The binder covers a surface made mostly of loops, with a short stretch of helix, on a phosphotyrosine protein phosphatase I domain-containing protein from Microbacteriaceae. All structures and binding effects described here are computed, not measured.

Target sequence: MRASTPFAIVTICTGNICRSPAMDLLLAHELATAAGGDGPRFTVSSAGTHAMTGWPVNPPMDGLLEAHGVDAADVRGFVARQATRSLLADAGLILTATREHREWVVDHAPSTVRRAFTLTEFADAVTRASASELSPAELVAWAAAHRPSSGVVSRDRATRRGYAEGDVLDPYGEGDAAYEAAFAQIATATEVIASALRATVD

Starting minibinder, 78 residues: SRERERLFRNFAIDVHNYSYEKKGESPFAIVKSPEELFAKMEEGLSKETQEKLAKEFLERFGIKEAKNVDSLKEYLSQ

Predicted starting complex, target first:
Amino acid sequence: MRASTPFAIVTICTGNICRSPAMDLLLAHELATAAGGDGPRFTVSSAGTHAMTGWPVNPPMDGLLEAHGVDAADVRGFVARQATRSLLADAGLILTATREHREWVVDHAPSTVRRAFTLTEFADAVTRASASELSPAELVAWAAAHRPSSGVVSRDRATRRGYAEGDVLDPYGEGDAAYEAAFAQIATATEVIASALRATVD
Amino acid sequence: SRERERLFRNFAIDVHNYSYEKKGESPFAIVKSPEELFAKMEEGLSKETQEKLAKEFLERFGIKEAKNVDSLKEYLSQ
């Protein structure tokens, strides 16, 4: 299949102003050179489970993206939106900041169960795949078939929502160091994912 | 100012998250100004809830220039 149907990637967090915009814009940045015949092989977009609809990327995430080399026009042009069932169902790959977000996605669009992963889960899976022998859809199917066993997610009863190992924690209200840590985690994972996706065959 | 705009956005996030957690929806996601945010809070939240959210925000961000919902509104509107 040539260039008529880009493979759609959707990233998800809660507000669509911190974590999923970074996942979105970094993946798009890393995939910008992955052209097919008459156009890009991939599209990347994002949405929130409980979005701050219409809002820009929340500082300091916007500055971290620009400092990393993401085009400032793309960062400034970003607009948060609410995830809908049709957006989720139409995506070839859904990447979420946390396991709880993935659960939300599957609950709202059950057809996505084999195409929805946490960011770090998918990044880990693709390091074990032979992506150069697979289409993008086959890579996703491979990752779904090779999910590692995961432990039970424990919620922190004292202060905040439970996080699983590898989740990208919500940096909001936790200071600039939390944003930098979330950004670094996202940048590492998106680089791995983009490398694997670029290696796939049409 | 840049700092005030950032703090306004952060407070709107707090109010949005509270509304979603308690009501499963939030009218606060589309507000564009402190005036609009506080008007919607007055319409949708009890005075006790408004004061609680303002107090928690002021403590979290170390803001000493305001002490209650009314002074926070004035502070963010400058």
């Amino acid at each position: 299949m040539r260039a008529s149907t880009p493979f759609a990637i959707v990233t998800i967090c809660t507000g669509n102003i911190c974590r999923s915009p970074a996942m979105d814009l970094l993946l798009a940045h890393e995939l910008a050179t992955a052209a097919g015949g008459d156009g890009p092989r991939f599209t990347v977009s994002s949405a929130g489970t409980h979005a701050m609809t219409g809002w820009p990327v929340n500082p300091p995430m916007d500055g971290l993206l620009e400092a990393h080399g993401v085009d400032a026009a793309d960062v400034r042009g970003f607009v948060a939106r609410q995830a809908t069932r049709s957006l989720l169902a139409d995506a070839g790959l859904i990447l979420t900041a946390t396991r709880e977000h993935r659960e939300w996605v599957v609950d709202h669009a059950p057809s996505t169960v084999r195409r929805a992963f946490t960011l770090t889960e998918f990044a880990d899976a693709v390091t074990r795949a032979s992506a150069s022998e697979l289409s993008p859809a086959e890579l996703v199917a491979w990752a779904a078939a090779h999910r590692p066993s995961s432990g039970v997610v424990s919620r922190d009863r004292a202060t905040r929502r439970g996080y699983a190992e590898g989740d990208v924690l919500d940096p909001y209200g936790e200071g600039d160091a939390a944003y930098e840590a979330a950004f670094a985690q996202i940048a590492t994972a998106t680089e791995v994912i983009a490398s694997a996706l670029r290696a796939t065959v049409d | 100012s840049r700092e005030r705009e950032r703090l306004f956005r952060n407070f709107a996030i707090d109010v949005h998250n509270y509304s979603y957690e308690k009501k499963g929806e939030s009218p606060f996601a589309i507000v564009k100004s402190p005036e609009e945010l506080f008007a919607k809070m007055e319409e949708g939240l009890s005075k006790e809830t408004q004061e609680k959210l303002a107090k928690e925000f002021l403590e979290r961000f170390g803001i000493k220039e305001a002490k209650n919902v009314d002074s926070l509104k004035e502070y963010l509107s400058q």

The binder's first helix supplies most of the starting contacts, joined by a loop and the third helix. Each round mutates the best design so far, called the baseline.

## Round 1: N10Q and H16N

N10Q and H16N in the binder are expected to lower affinity sharply. In the baseline, N10 lies against target Y172, while H16 hydrogen-bonds to the backbone of target H50. The variant has no reliable pose, so contacts cannot explain the loss.

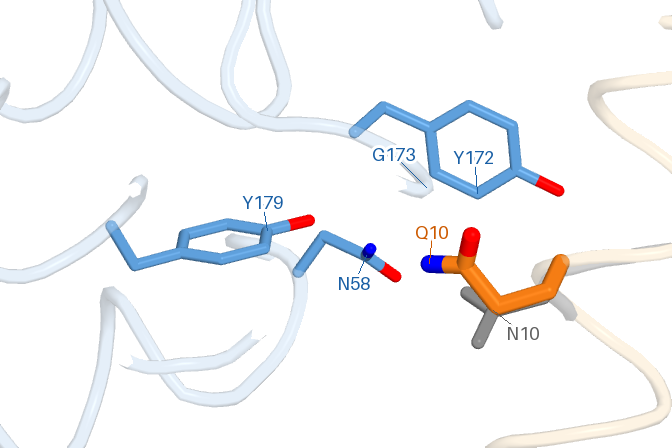
N10Q overlaid on the baseline pose near target N58 and Y172, with the old side chain gray, the new one orange and the target blue. Here and below, any dashes link polar atoms that lie close in one sampled model; the text counts only contacts that most of the models share.

## Round 2: N10I and D14I

Consider N10I with D14I. Relative to the baseline, predicted affinity is greatly lowered. Both original residues hydrogen-bond with target Y172, N10 through a backbone contact. Losing polarity here may be costly, but the variant cannot be placed with confidence.

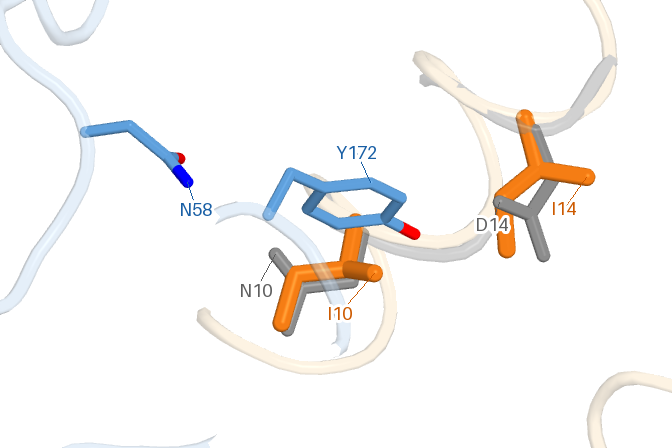
N10I and D14I overlaid on the baseline pose near target N58 and Y172.

## Round 3: I13F and D14Q

In the presence of I13F and D14Q, modeled binding appears much diminished. Binder I13 originally rests on target I17 and Y172, beside the hydrogen bond from binder D14. No dependable pose emerges to show why, and the starting design remains the baseline.

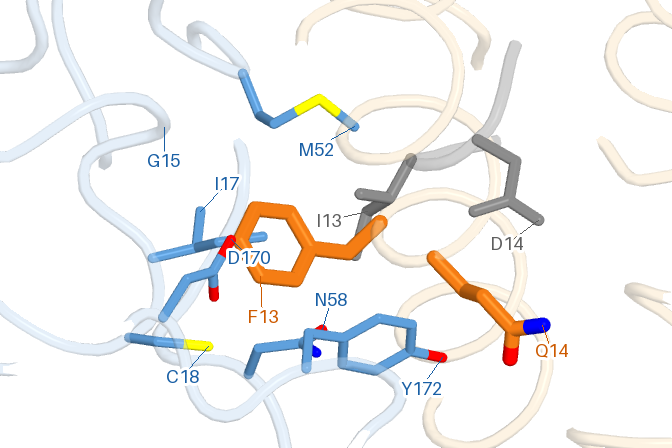
I13F and D14Q near target G15, I17, M52 and Y172.

## Round 4: I13W

What is modeled here is I13W, and it appears to enhance binding greatly. Where isoleucine touches target I17 and Y172, tryptophan spans target T14, G15, M52 and Y172. Its broad indole probably fills the space between these loops more completely. I13W joins the baseline.

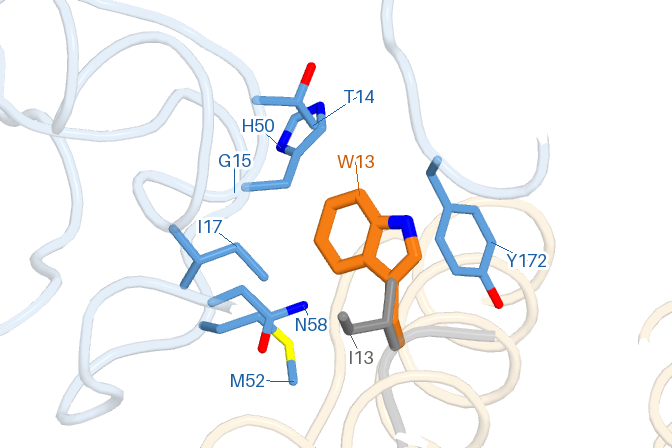
I13W among target T14, G15, I17, M52 and Y172.

## Round 5: A29S and I30G

The computed outcome of A29S with I30G is a more stable complex. In the binder loop, A29 contacts target M52 and W55, whereas serine hydrogen-bonds to the backbone of target A51 and T53. I30 has no persistent contact, and glycine only grazes the surface.

Binder V31 also gains a backbone hydrogen bond to target W55, and binder W13 reaches target I17. Glycine's flexibility may help the serine settle, but their contributions cannot be separated. Both are carried forward.

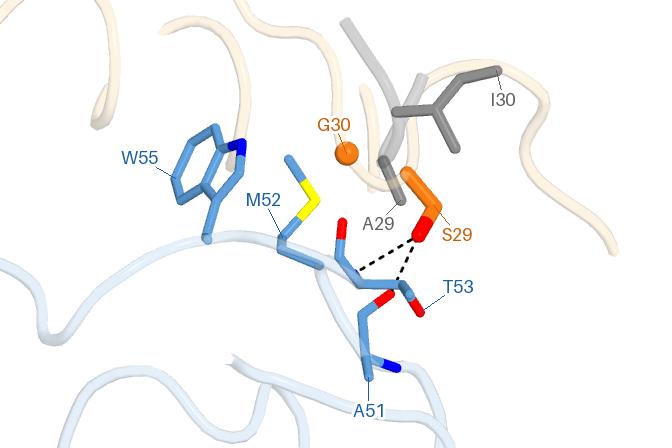
A29S and I30G beside target A51, M52, T53 and W55.

## Round 6: W13Y and F61I

The W13Y and F61I variant is predicted to bind far less tightly than the baseline. Tyrosine adds a hydrogen bond to the backbone of target G15 but loses target T14. In the binder's third helix, F61I gives up contact with target Y172. Reduced aromatic packing at either position could be responsible.

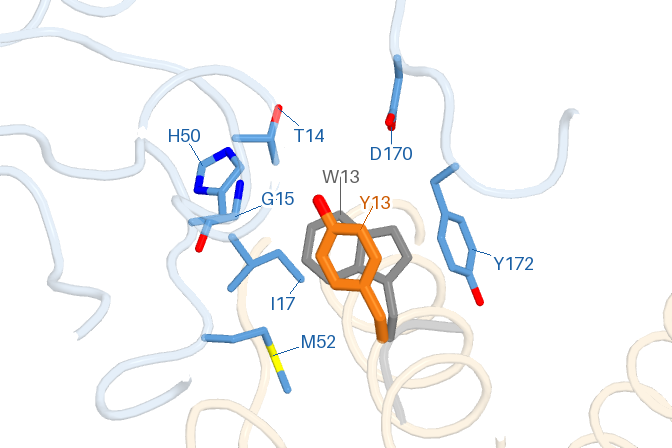
W13Y among target T14, G15, I17, M52 and Y172.

## Round 7: S29T

S29T in the binder is expected to leave affinity essentially intact. Threonine also carries a hydroxyl and keeps the hydrogen bonds to the backbone of target A51 and T53, which probably explains the tolerance. The baseline retains serine.

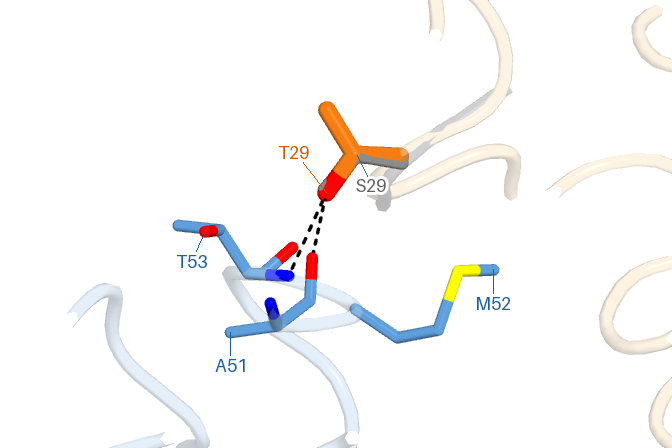
S29T beside target A51, M52 and T53.

## Round 8: D14V

Consider D14V. Predicted affinity falls far below the baseline. Valine still lies against target Y172 but cannot form aspartate's hydrogen bond, suggesting that nonpolar contact alone is insufficient here.

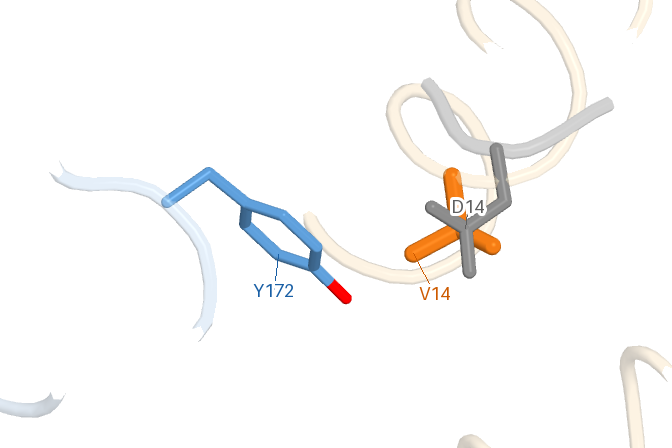
D14V beside target Y172.

## Round 9: F28V

With F28V in the binder loop, computed binding appears largely unaffected. Phenylalanine only brushes target M52, while valine sits against M52 and W55 and forms a backbone hydrogen bond to the latter. Binder F8 and V31 also gain packing against target W55, but binder S29 and V31 lose their hydrogen bonds. These changes seem to cancel, and F28 stays.

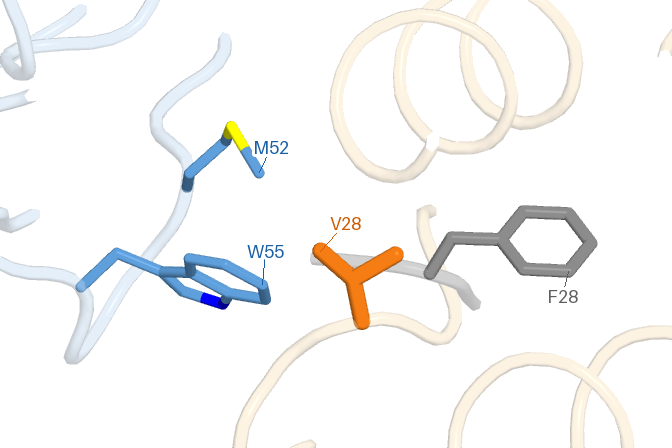
F28V beside target M52 and W55.

## Round 10: H16T and K32L

The modeled mutations are H16T and K32L, and they appear to impair binding severely. Threonine keeps contact with target M52 but loses the bond to the H50 backbone, and binder W13 loses target I17. Leucine gives previously unengaged position 32 a contact with target W55, and binder Y20 and G30 gain hydrogen bonds, apparently without compensating.

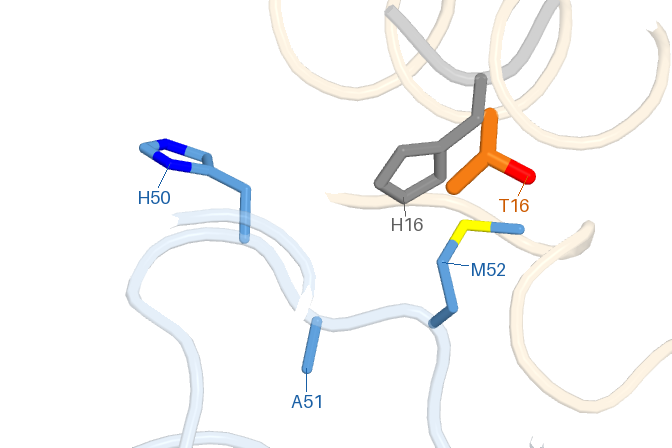
H16T beside target H50, A51 and M52.

## Round 11: D14M

The predicted outcome of D14M is a less stable complex. Methionine loses the hydrogen bond to target Y172 and scarcely touches that residue. This again points to a polar requirement, though the contacts do not explain why valine fares worse.

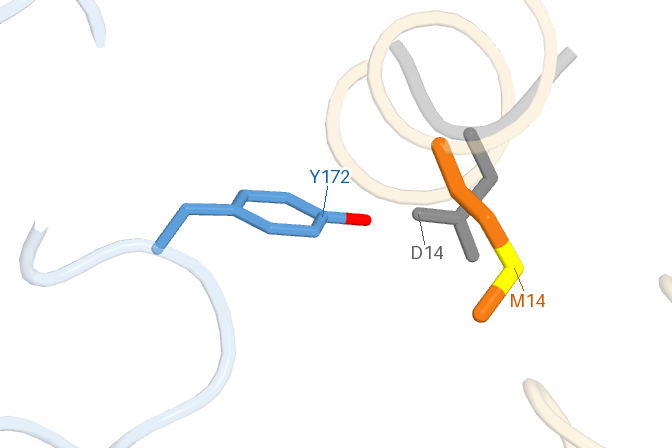
D14M beside target Y172.

## Round 12: W13Y and F61Y

The W13Y and F61Y variant is expected to bind much less tightly than the baseline. Binder Y13 again trades contact with target T14 for a bond to the G15 backbone. Binder Y61 only skims target Y172 and G173, where phenylalanine rests against Y172. Either loss of packing may contribute.

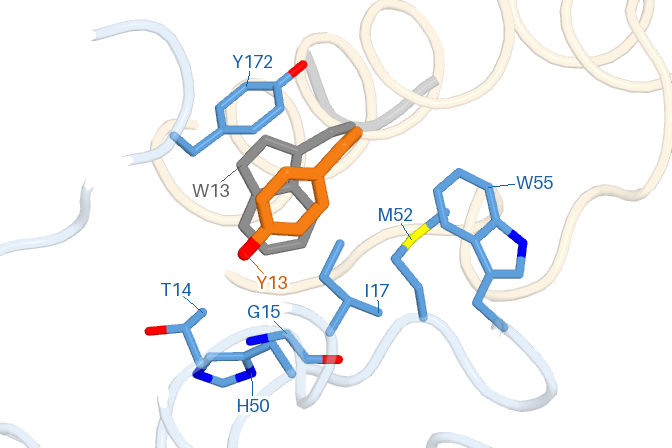
W13Y among target T14, G15, M52, W55 and Y172.

## Round 13: A12G

A12G in the binder is expected to lower affinity steeply. Alanine's methyl group rests on target W55, whereas glycine makes only glancing contact with target M52 and W55. The cost probably reflects lost packing, and perhaps glycine's tendency to loosen a helix.

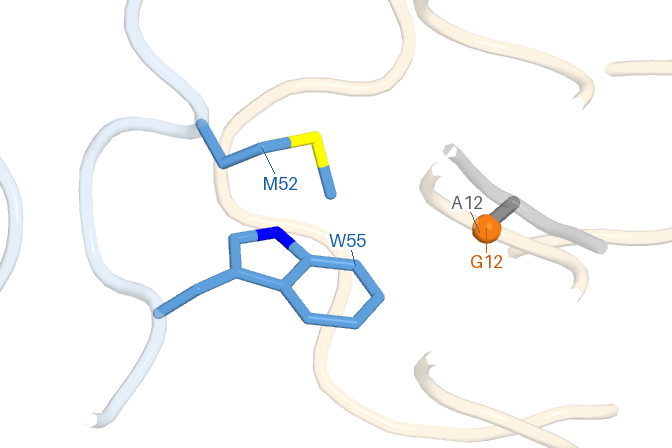
A12G beside target M52 and W55.

## Round 14: H16Q

Consider H16Q. Relative to the baseline, computed affinity is lowered. Glutamine preserves histidine's contacts with target H50 and M52 and adds a hydrogen bond to the A51 backbone, so the contacts do not explain the decline. The more rigid histidine may simply fit better.

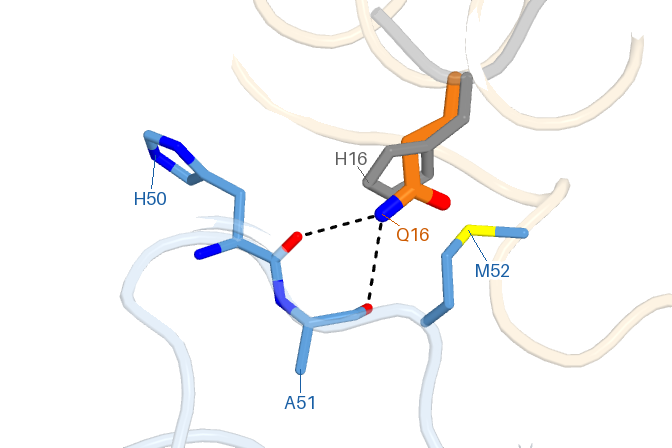
H16Q beside target H50, A51 and M52.

## Round 15: W13Y and H16N

In the presence of W13Y and H16N, predicted binding appears greatly diminished. Tyrosine hydrogen-bonds to target D170 but loses target T14 and G15. Asparagine keeps histidine's contacts and adds a bond to the backbone of target A51, while binder R6 loses its salt bridge with target D176. The added hydrogen bonds seemingly cannot offset these losses.

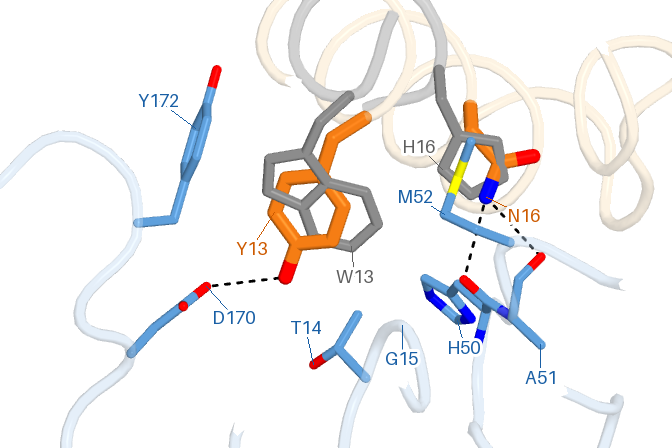
W13Y and H16N near target T14, G15, H50, A51, D170 and Y172.

## What the predictions favor

The best design overall carries I13W, A29S and I30G, and is predicted to bind far better than the starting design, with a confidently modeled interface.

Final sequence: SRERERLFRNFAWDVHNYSYEKKGESPFSGVKSPEELFAKMEEGLSKETQEKLAKEFLERFGIKEAKNVDSLKEYLSQ

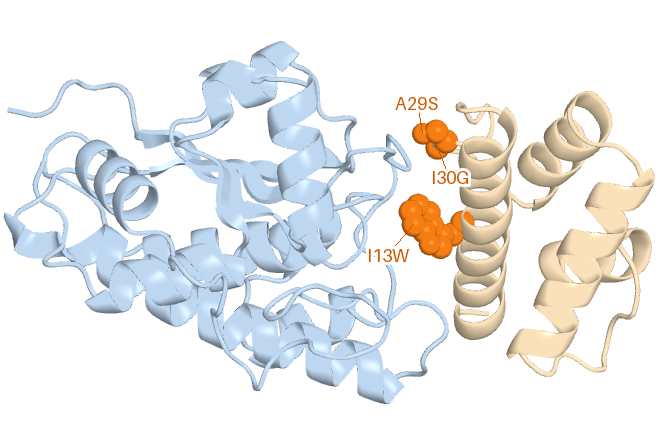
The final complex, with the target pale blue, the binder pale orange and the side chains changed from the start as orange spheres.

The predictions favor an interface carried by the binder's first helix, with tryptophan at position 13 spanning the target loops. Around it, they prefer alanine at 12 against target W55, aspartate at 14 bonded to target Y172, and histidine at 16 bonded to the backbone of target H50. Binder N10 and F61 also meet target Y172, although neither is mutated alone. Binder R6, R9 and Y20 add contacts whose importance is untested.

In the binder loop, the models favor serine or threonine at 29, bonded to the target backbone, together with glycine at 30, and they accept phenylalanine or valine at 28. They disfavor glycine at 12, nonpolar residues at 14, and every tested variant that replaces H16 or puts tyrosine at 13, even when new hydrogen bonds form.